Reading mutations in a nanobody against a plasmid maintenance killer protein

The target is a plasmid maintenance system killer protein from Alphaproteobacteria, or possibly one domain of it. The site is mostly helical, with a few loop residues at its edges. The binder is a 119-residue nanobody with three variable loops, CDR1 to CDR3.

Target sequence: MKIGFQDSRTQQLFNDHVRLEAHYGSNVADKIASRMALLSIAPNLAKLPVRPPIRFRPDDRTSGLFTLDVGAQHRLRFRGVGEKAKSGKKAPALEAIEEIQVIGIEDV

Starting nanobody: QVQLQESGGGLVQSGGSLRLSCAASRNILDFFTMGWYRQAPGNQRELVASIFLIGKQSYVDSVKGRFTISRDIAENTVYLQMNSLNPEDTAVYYCKGSLFSWDEDPEYWGKGTQVTVSS

Structure prediction before any mutation:
Amino acid sequence: MKIGFQDSRTQQLFNDHVRLEAHYGSNVADKIASRMALLSIAPNLAKLPVRPPIRFRPDDRTSGLFTLDVGAQHRLRFRGVGEKAKSGKKAPALEAIEEIQVIGIEDV
Amino acid sequence: QVQLQESGGGLVQSGGSLRLSCAASRNILDFFTMGWYRQAPGNQRELVASIFLIGKQSYVDSVKGRFTISRDIAENTVYLQMNSLNPEDTAVYYCKGSLFSWDEDPEYWGKGTQVTVSS
Repeated sequence: MKIGFQDSRTQQLFNDHVRLEAHYGSNVADKIASRMALLSIAPNLAKLPVRPPIRFRPDDRTSGLFTLDVGAQHRLRFRGVGEKAKSGKKAPALEAIEEIQVIGIEDV
Repeated sequence: QVQLQESGGGLVQSGGSLRLSCAASRNILDFFTMGWYRQAPGNQRELVASIFLIGKQSYVDSVKGRFTISRDIAENTVYLQMNSLNPEDTAVYYCKGSLFSWDEDPEYWGKGTQVTVSS
């Protein structure tokens, strides 16, 4: 998928393995890099794994946001980009969302 | 089973250059990151340079502008070109590869190659 970021600080952090390690430690930094590789390779949101250890799902607190797991203690939050609903549908299907915007990492 | 084998270490004078190679036993595009770490005596192993699956590169500040990480996909090899070496670069250099897996993200290490920079 096409990957954007909510702000430039998040983009700089996520695109720099050395900074990720300094911020989160090597284990969590590697998991973040793994999730970013997954998001880059997947063609749309419908192809993201919903089972452990990834557990891609809608954010239960905020409509229009999504989460996936980054180990036991962190989650990656992002939004789908694209308001182009298929004709006659209330909201876009996951397979129609081919671009995301990364918000950041949250503690669980 | 994954194997990583480093080569290209040795003794070099200050200001000199070396090129490290890390040959992988599988397609290097199966790794979501590959990188070079180093450990000097009495220090912890530190990340020196890495390359993400998408080709983005990252360097520790002390090597920026002097070291370049690259890969040859056809040869399943990752390189570290080290220029303008100084004695502080003396360490054992390790190749690391982290495989993408839906269940786990296993990591693999080479055995290391010694780099010694004399003044």

Residues are numbered sequentially along each chain, not by an antibody convention. All structures and binding effects here are computed predictions, not laboratory measurements. Each candidate makes one or more mutations in the parent sequence, the best nanobody so far, and is compared with it.

Q: If F32A, in CDR1, were the only difference from the starting nanobody, would predicted binding remain the same?

A: No, it would increase greatly. The binder's F32 lies against target D30, A33 and S34, and alanine keeps only A33 and S34. Meanwhile, binder F100 trades target L38 for S34 and I41, and binder L53 leaves I41. The large ring probably crowds this helix, whereas a methyl group lets the loops settle against it. This candidate becomes the parent sequence.

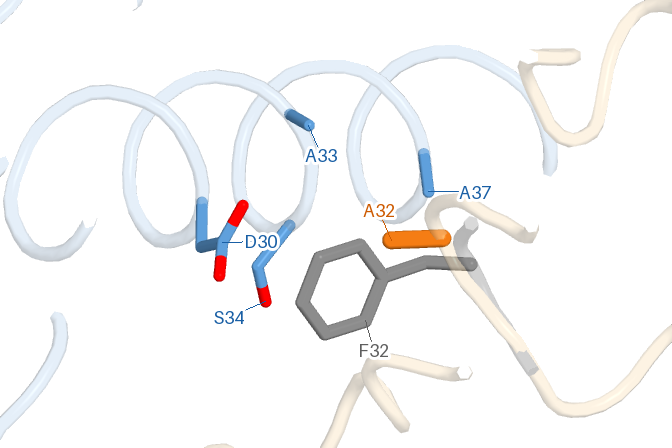
F32A beside target D30, A33, S34 and A37, with the old side chain in grey, the new one in orange and target residues in blue. In every panel, a dashed line is a polar contact in that particular model; the text follows the consensus of the predictions, so the two can differ.

Q: Is complex formation predicted to be favoured or disfavoured by W102I, in CDR3?

A: Strongly disfavoured. The binder's tryptophan rests on target L38 and P49, while the isoleucine makes no lasting contact. Both are hydrophobic, but in this otherwise unchanged loop the smaller residue apparently cannot reach the patch. The parent sequence stays.

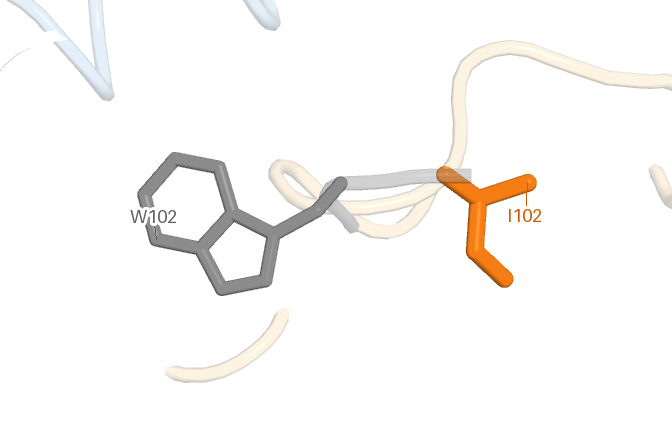
W102I, with the old binder superimposed on the new pose and no target residue close enough to draw.

Q: Would Y59H in CDR2, with K96R and D103E in CDR3, be expected to raise or lower binding?

A: Lower it, most likely. Binder positions 59 and 103 only graze target V18 and P53, before and after. Arginine at 96 keeps the lysine's salt bridge to target D30 but loses its hydrogen bond to target S26. Binder S98 also loses its hydrogen bond to D30, and binder L47 and S58 slip off target H17, despite new contacts with target V18 and L38. The bulkier arginine may unsettle this polar cluster, though the three mutations cannot be separated. None is kept.

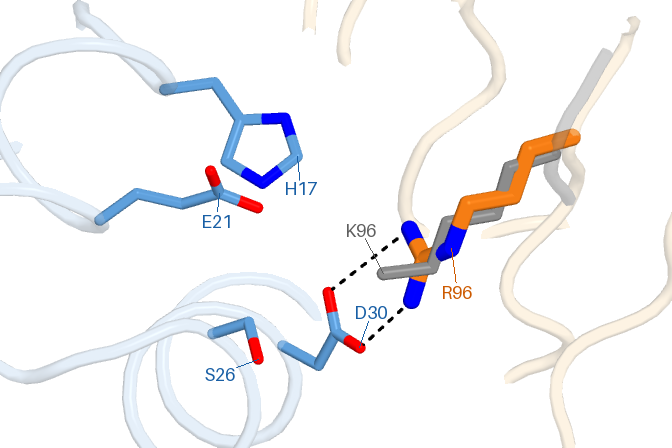
K96R with target H17, E21, S26 and D30.

Q: Do K56T and Y59F in CDR2, with K96N in CDR3, disrupt the modelled association with the target?

A: Yes, severely, and no reliable bound arrangement emerges. In the parent sequence, K56 touches target N15, Y59 skims target V18, and K96 bonds to target S26 and D30. A short, neutral asparagine cannot make the salt bridge, so K96N is a plausible cause, but it is not isolated here. All three are dropped.

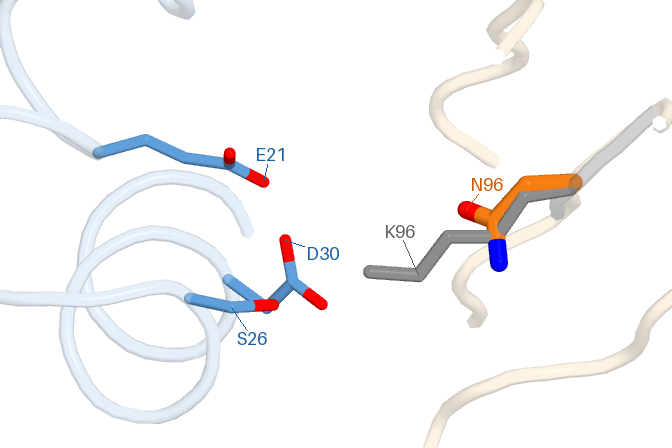
K96N near target E21, S26 and D30, with the candidate overlaid on the parent's pose.

Q: How would you characterise the predicted impact of K96L, in CDR3, on the bound state?

A: The bound state is greatly destabilised, and its geometry becomes uncertain. Leucine offers neither a charge for target D30 nor a hydrogen bond donor for target S26. This single mutation suggests that the binder needs the lysine's amino group here, so K96 stays.

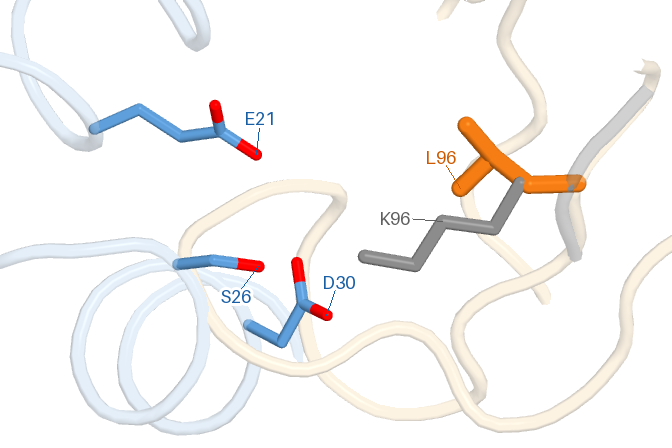
K96L near target E21, S26 and D30, shown in the parent's pose.

Q: If S50Y, in CDR2, were the only difference from the parent sequence, would predicted binding remain the same?

A: No, it would decrease sharply, leaving no dependable model of the complex. The binder's small S50 sits against target H17 and hydrogen bonds to it. Tyrosine also has a hydroxyl, but carries it beyond a ring for which there is probably no room. Serine is retained.

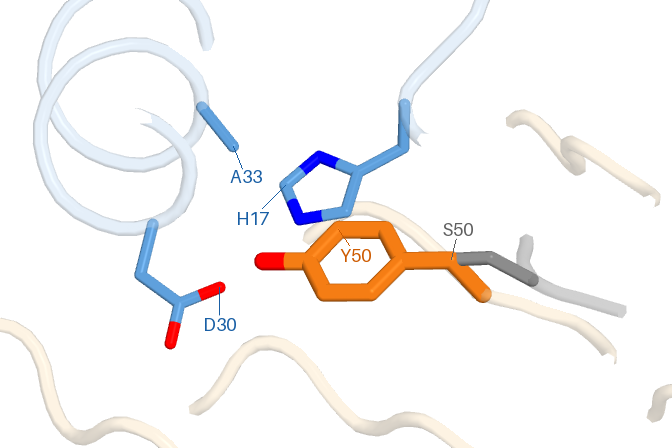
S50Y with target H17, D30 and A33.

Q: Is complex formation predicted to be favoured or disfavoured by F52Y, in CDR2?

A: Neither; formation is essentially unaffected. The binder's phenylalanine contacts target N15, D16, H17 and A33. Tyrosine exchanges D16 for target F14 and adds hydrogen bonds to H17 and to the backbone of F14 and H17. However, binder S50 loses its hydrogen bond to H17, and binder S58 no longer nestles against that residue. The gains and losses seem to cancel, and the parent keeps F52.

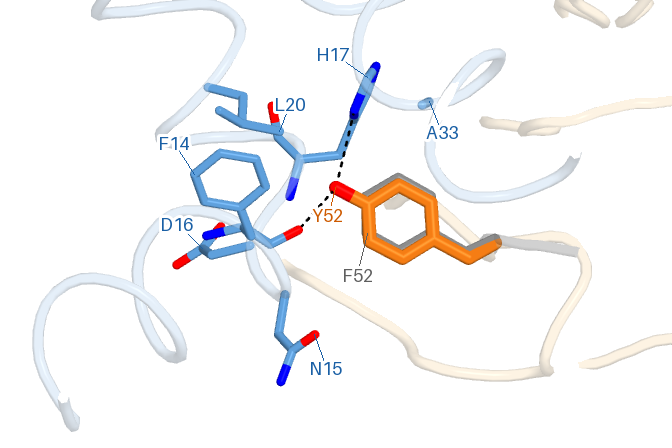
F52Y among target F14, N15, D16, H17, L20 and A33.

Q: Would S50N in CDR2, with S101N and D103E in CDR3, be expected to raise or lower binding?

A: Most likely lower it a great deal, and the binder cannot be placed with confidence. In the parent sequence, S101 and D103 only brush target S34 and P53, whereas S50 bonds to target H17. Asparagine may, like tyrosine, be too large at position 50, although the other mutations could contribute. The candidate is set aside.

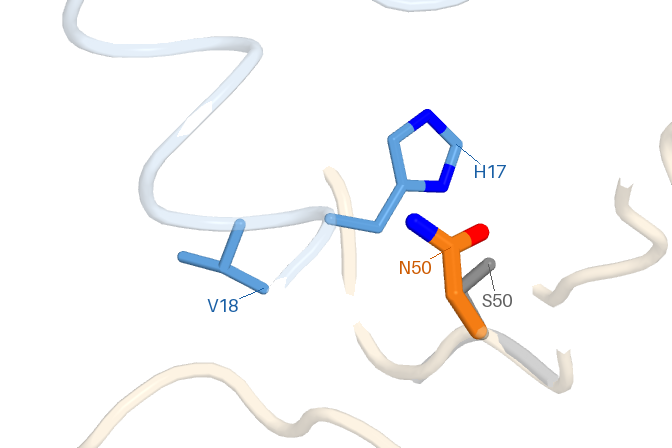
S50N beside target H17 and V18, overlaid on the parent's pose.

Q: Does D105G, in CDR3, disrupt the modelled association with the target?

A: Yes, severely, with no trustworthy complex remaining. The binder's D105 lies against target S34, hydrogen bonds to it and forms a salt bridge with target R35. Glycine has no side chain for any of this and may also loosen the loop. It is not adopted.

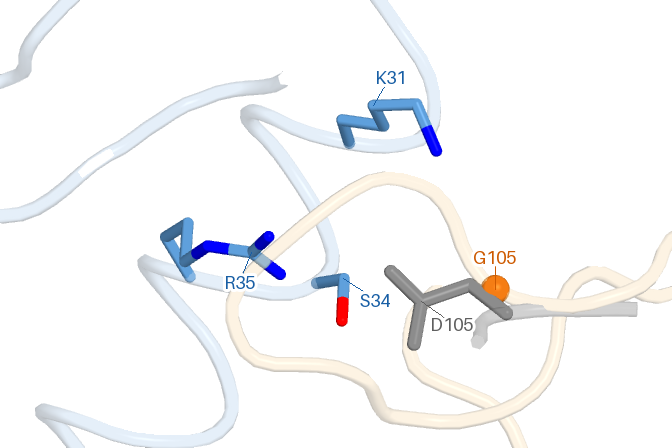
D105G near target K31, S34 and R35, shown in the parent's pose.

Q: How would you characterise the predicted impact of D105S, at the same position, on the bound state?

A: The bound state is destabilised, though less than with glycine. Serine preserves the hydrogen bond to target S34 but loses the salt bridge to target R35. Nearby contacts shift: binder S101 gains a backbone hydrogen bond to S34, while binder S98 loses its hydrogen bond to target D30. A polar group thus appears to do part of the job, and a negative charge the rest. D105 stays.

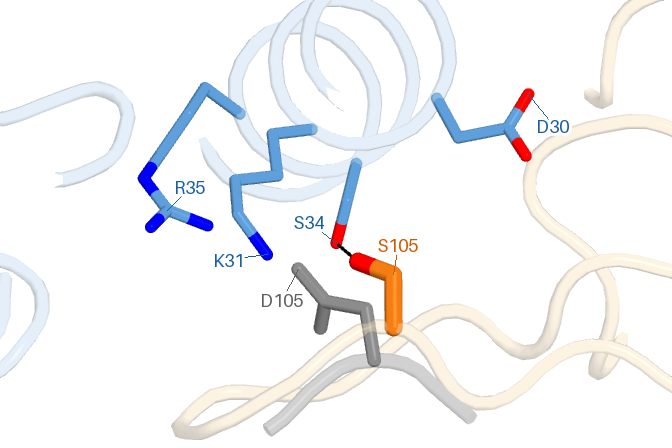
D105S with target D30, K31, S34 and R35.

Q: If D103R, in CDR3, were the only difference from the parent sequence, would predicted binding remain the same?

A: No, it would decrease steeply, and the binder finds no convincing position. Its D103 makes only glancing contact with target P53, so lost contacts do not explain this. A long, positive side chain may suit poorly a loop that approaches target R35. The parent sequence is unchanged.

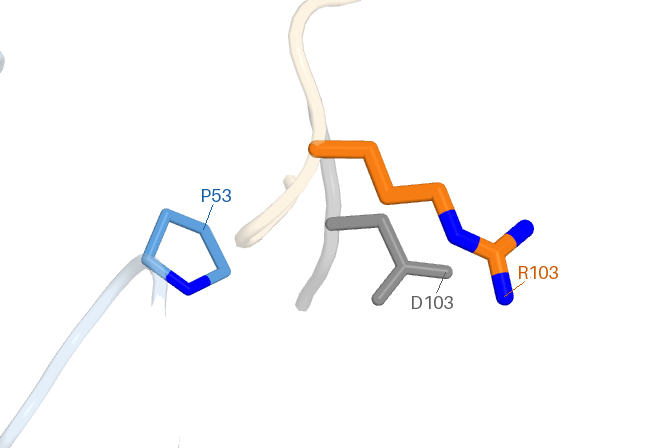
D103R near target P53, overlaid on the parent's pose.

Q: Is complex formation predicted to be favoured or disfavoured by F52Y in CDR2, with S98T and S101L in CDR3?

A: Strongly disfavoured, and no reliable pose is found. F52Y alone is neutral, so suspicion falls on the CDR3 mutations or on the combination. Threonine's extra methyl could disturb the hydrogen bond from binder S98 to target D30, and leucine adds bulk where binder S101 skims target S34. None is carried forward.

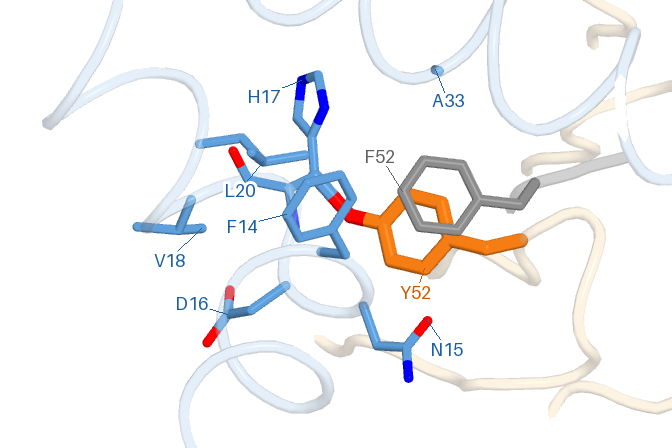
F52Y with target F14, N15, D16, H17, V18, L20 and A33.

Q: Would F52Y and Y59H in CDR2, with S98D in CDR3, be expected to raise or lower binding?

A: Most likely lower it substantially, with the docking left unresolved. Aspartate replaces the binder serine that bonds to target D30, putting one negative charge beside another. Repulsion is a reasonable inference, but Y59H, by target V18, and F52Y, by target H17, cannot be cleared in this combination. The parent sequence stands.

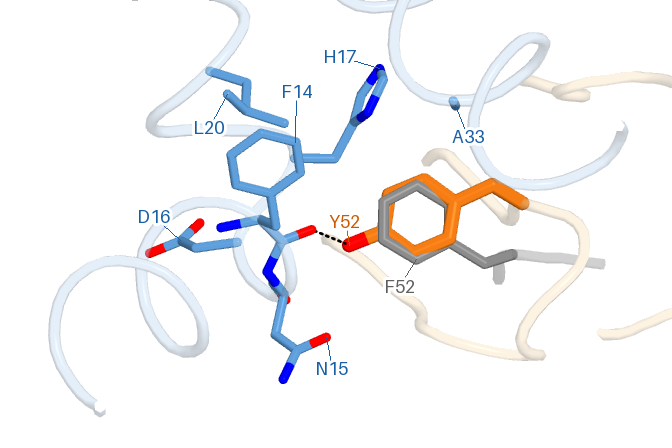
F52Y beside target F14, N15, D16, H17, L20 and A33.

Q: Do K56I in CDR2, with W102I and D103G in CDR3, disrupt the modelled association with the target?

A: No, association is promoted. Binder I56 touches target N15 as the lysine does, and G103 still grazes target P53. Binder I102 lacks tryptophan's contact with target L38 but now reaches target P49, and binder T33 gains a hydrogen bond to target H17. Since W102I alone is predicted to be very harmful, its context evidently matters. The neighbouring glycine may let the loop bend to seat the isoleucine, though K56I could also contribute. All three enter the parent sequence.

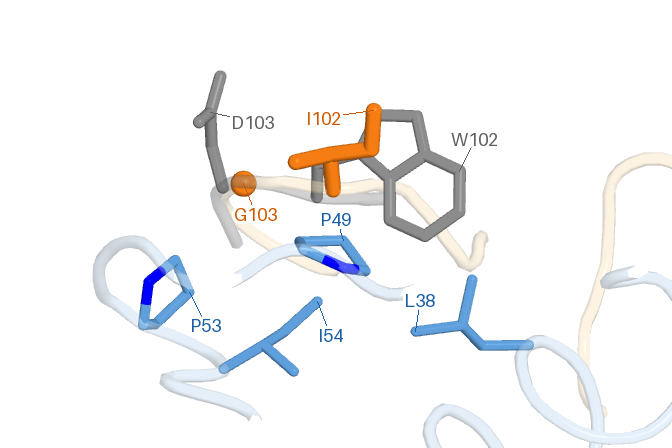
W102I and D103G with target L38, P49, P53 and I54.

Q: How would you characterise the predicted impact of L53F, in CDR2, on the bound state?

A: The bound state is greatly destabilised and no longer well defined. The binder's leucine fits against target A37, a small residue on a helix. A wider, rigid ring probably collides with that helix, so L53 is kept.

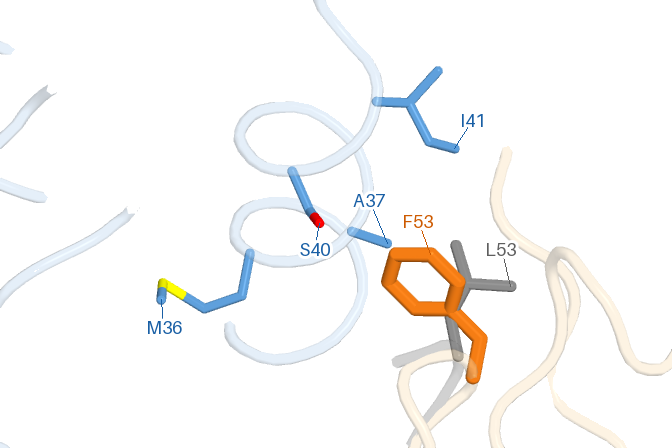
L53F with target M36, A37, S40 and I41.

Q: If E104R, in CDR3, were the only difference from the parent sequence, would predicted binding remain the same?

A: No, it would decrease sharply, without a credible bound pose. The binder's E104 has no persistent target contact, so the contacts offer no explanation. Target K31 is nearby, however, and reversing the charge could turn a loose attraction into repulsion. E104 remains.

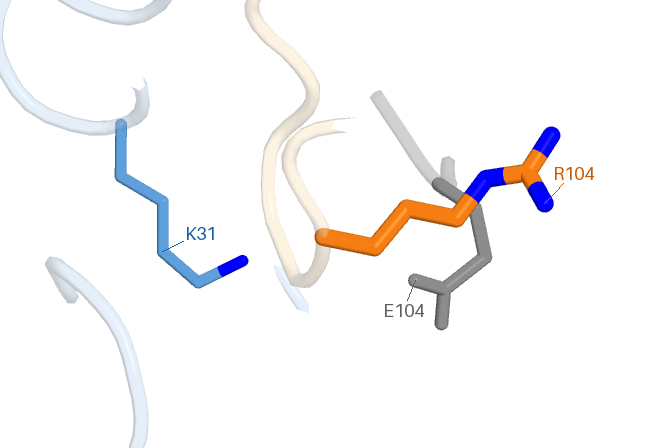
E104R near target K31, shown in the parent's pose.

Q: Is complex formation predicted to be favoured or disfavoured by F100L, in CDR3?

A: Neither; formation is about the same. Leucine keeps the phenylalanine's contacts with target S34 and A37 but loses target I41. Binder D105 gains a salt bridge to target K31, while binder T33 loses its hydrogen bond to target H17. An aromatic ring seems dispensable here, but with no clear gain the parent keeps F100.

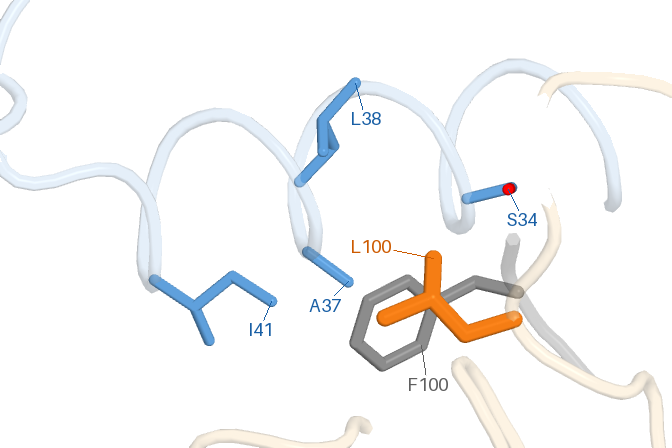
F100L with target S34, A37, L38 and I41.

The best design overall carries F32A, K56I, W102I and D103G. It is predicted to bind far better than the starting nanobody, through a confidently modelled interface.

Final nanobody: QVQLQESGGGLVQSGGSLRLSCAASRNILDFATMGWYRQAPGNQRELVASIFLIGIQSYVDSVKGRFTISRDIAENTVYLQMNSLNPEDTAVYYCKGSLFSIGEDPEYWGKGTQVTVSS

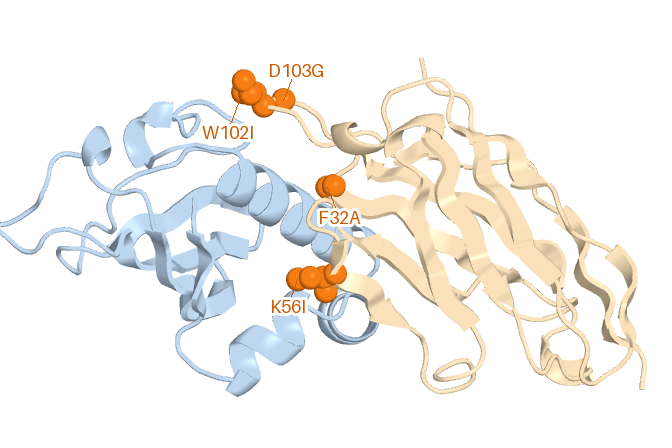
The whole final complex, with the target in pale blue, the binder in pale orange and side chains that differ from the start as orange spheres.

What does this target want from a binder? Around target H17, the predictions favour a small hydroxyl residue at binder position 50 and phenylalanine or tyrosine at 52. Binder T33, L47 and S58 complete this pocket and Y37 bonds to target E21, though none of these four is varied here.

Along the target helix from S26 to I41, they favour matched polar partners: binder K96 for S26 and D30, binder S98 for D30, and binder D105 for S34 and R35. The hydrophobic contacts call for carefully sized residues, with alanine at binder position 32, leucine at 53, and phenylalanine or leucine at 100. Isoleucine at 102 is favoured against target P49 only in the company of G103 and I56.

The predictions argue against large rings at binder positions 32, 50 and 53, against removing the charge at 96 or 105, and against arginine at 103 or 104. An acidic residue at 98 is also suspect, although it appears only in combination.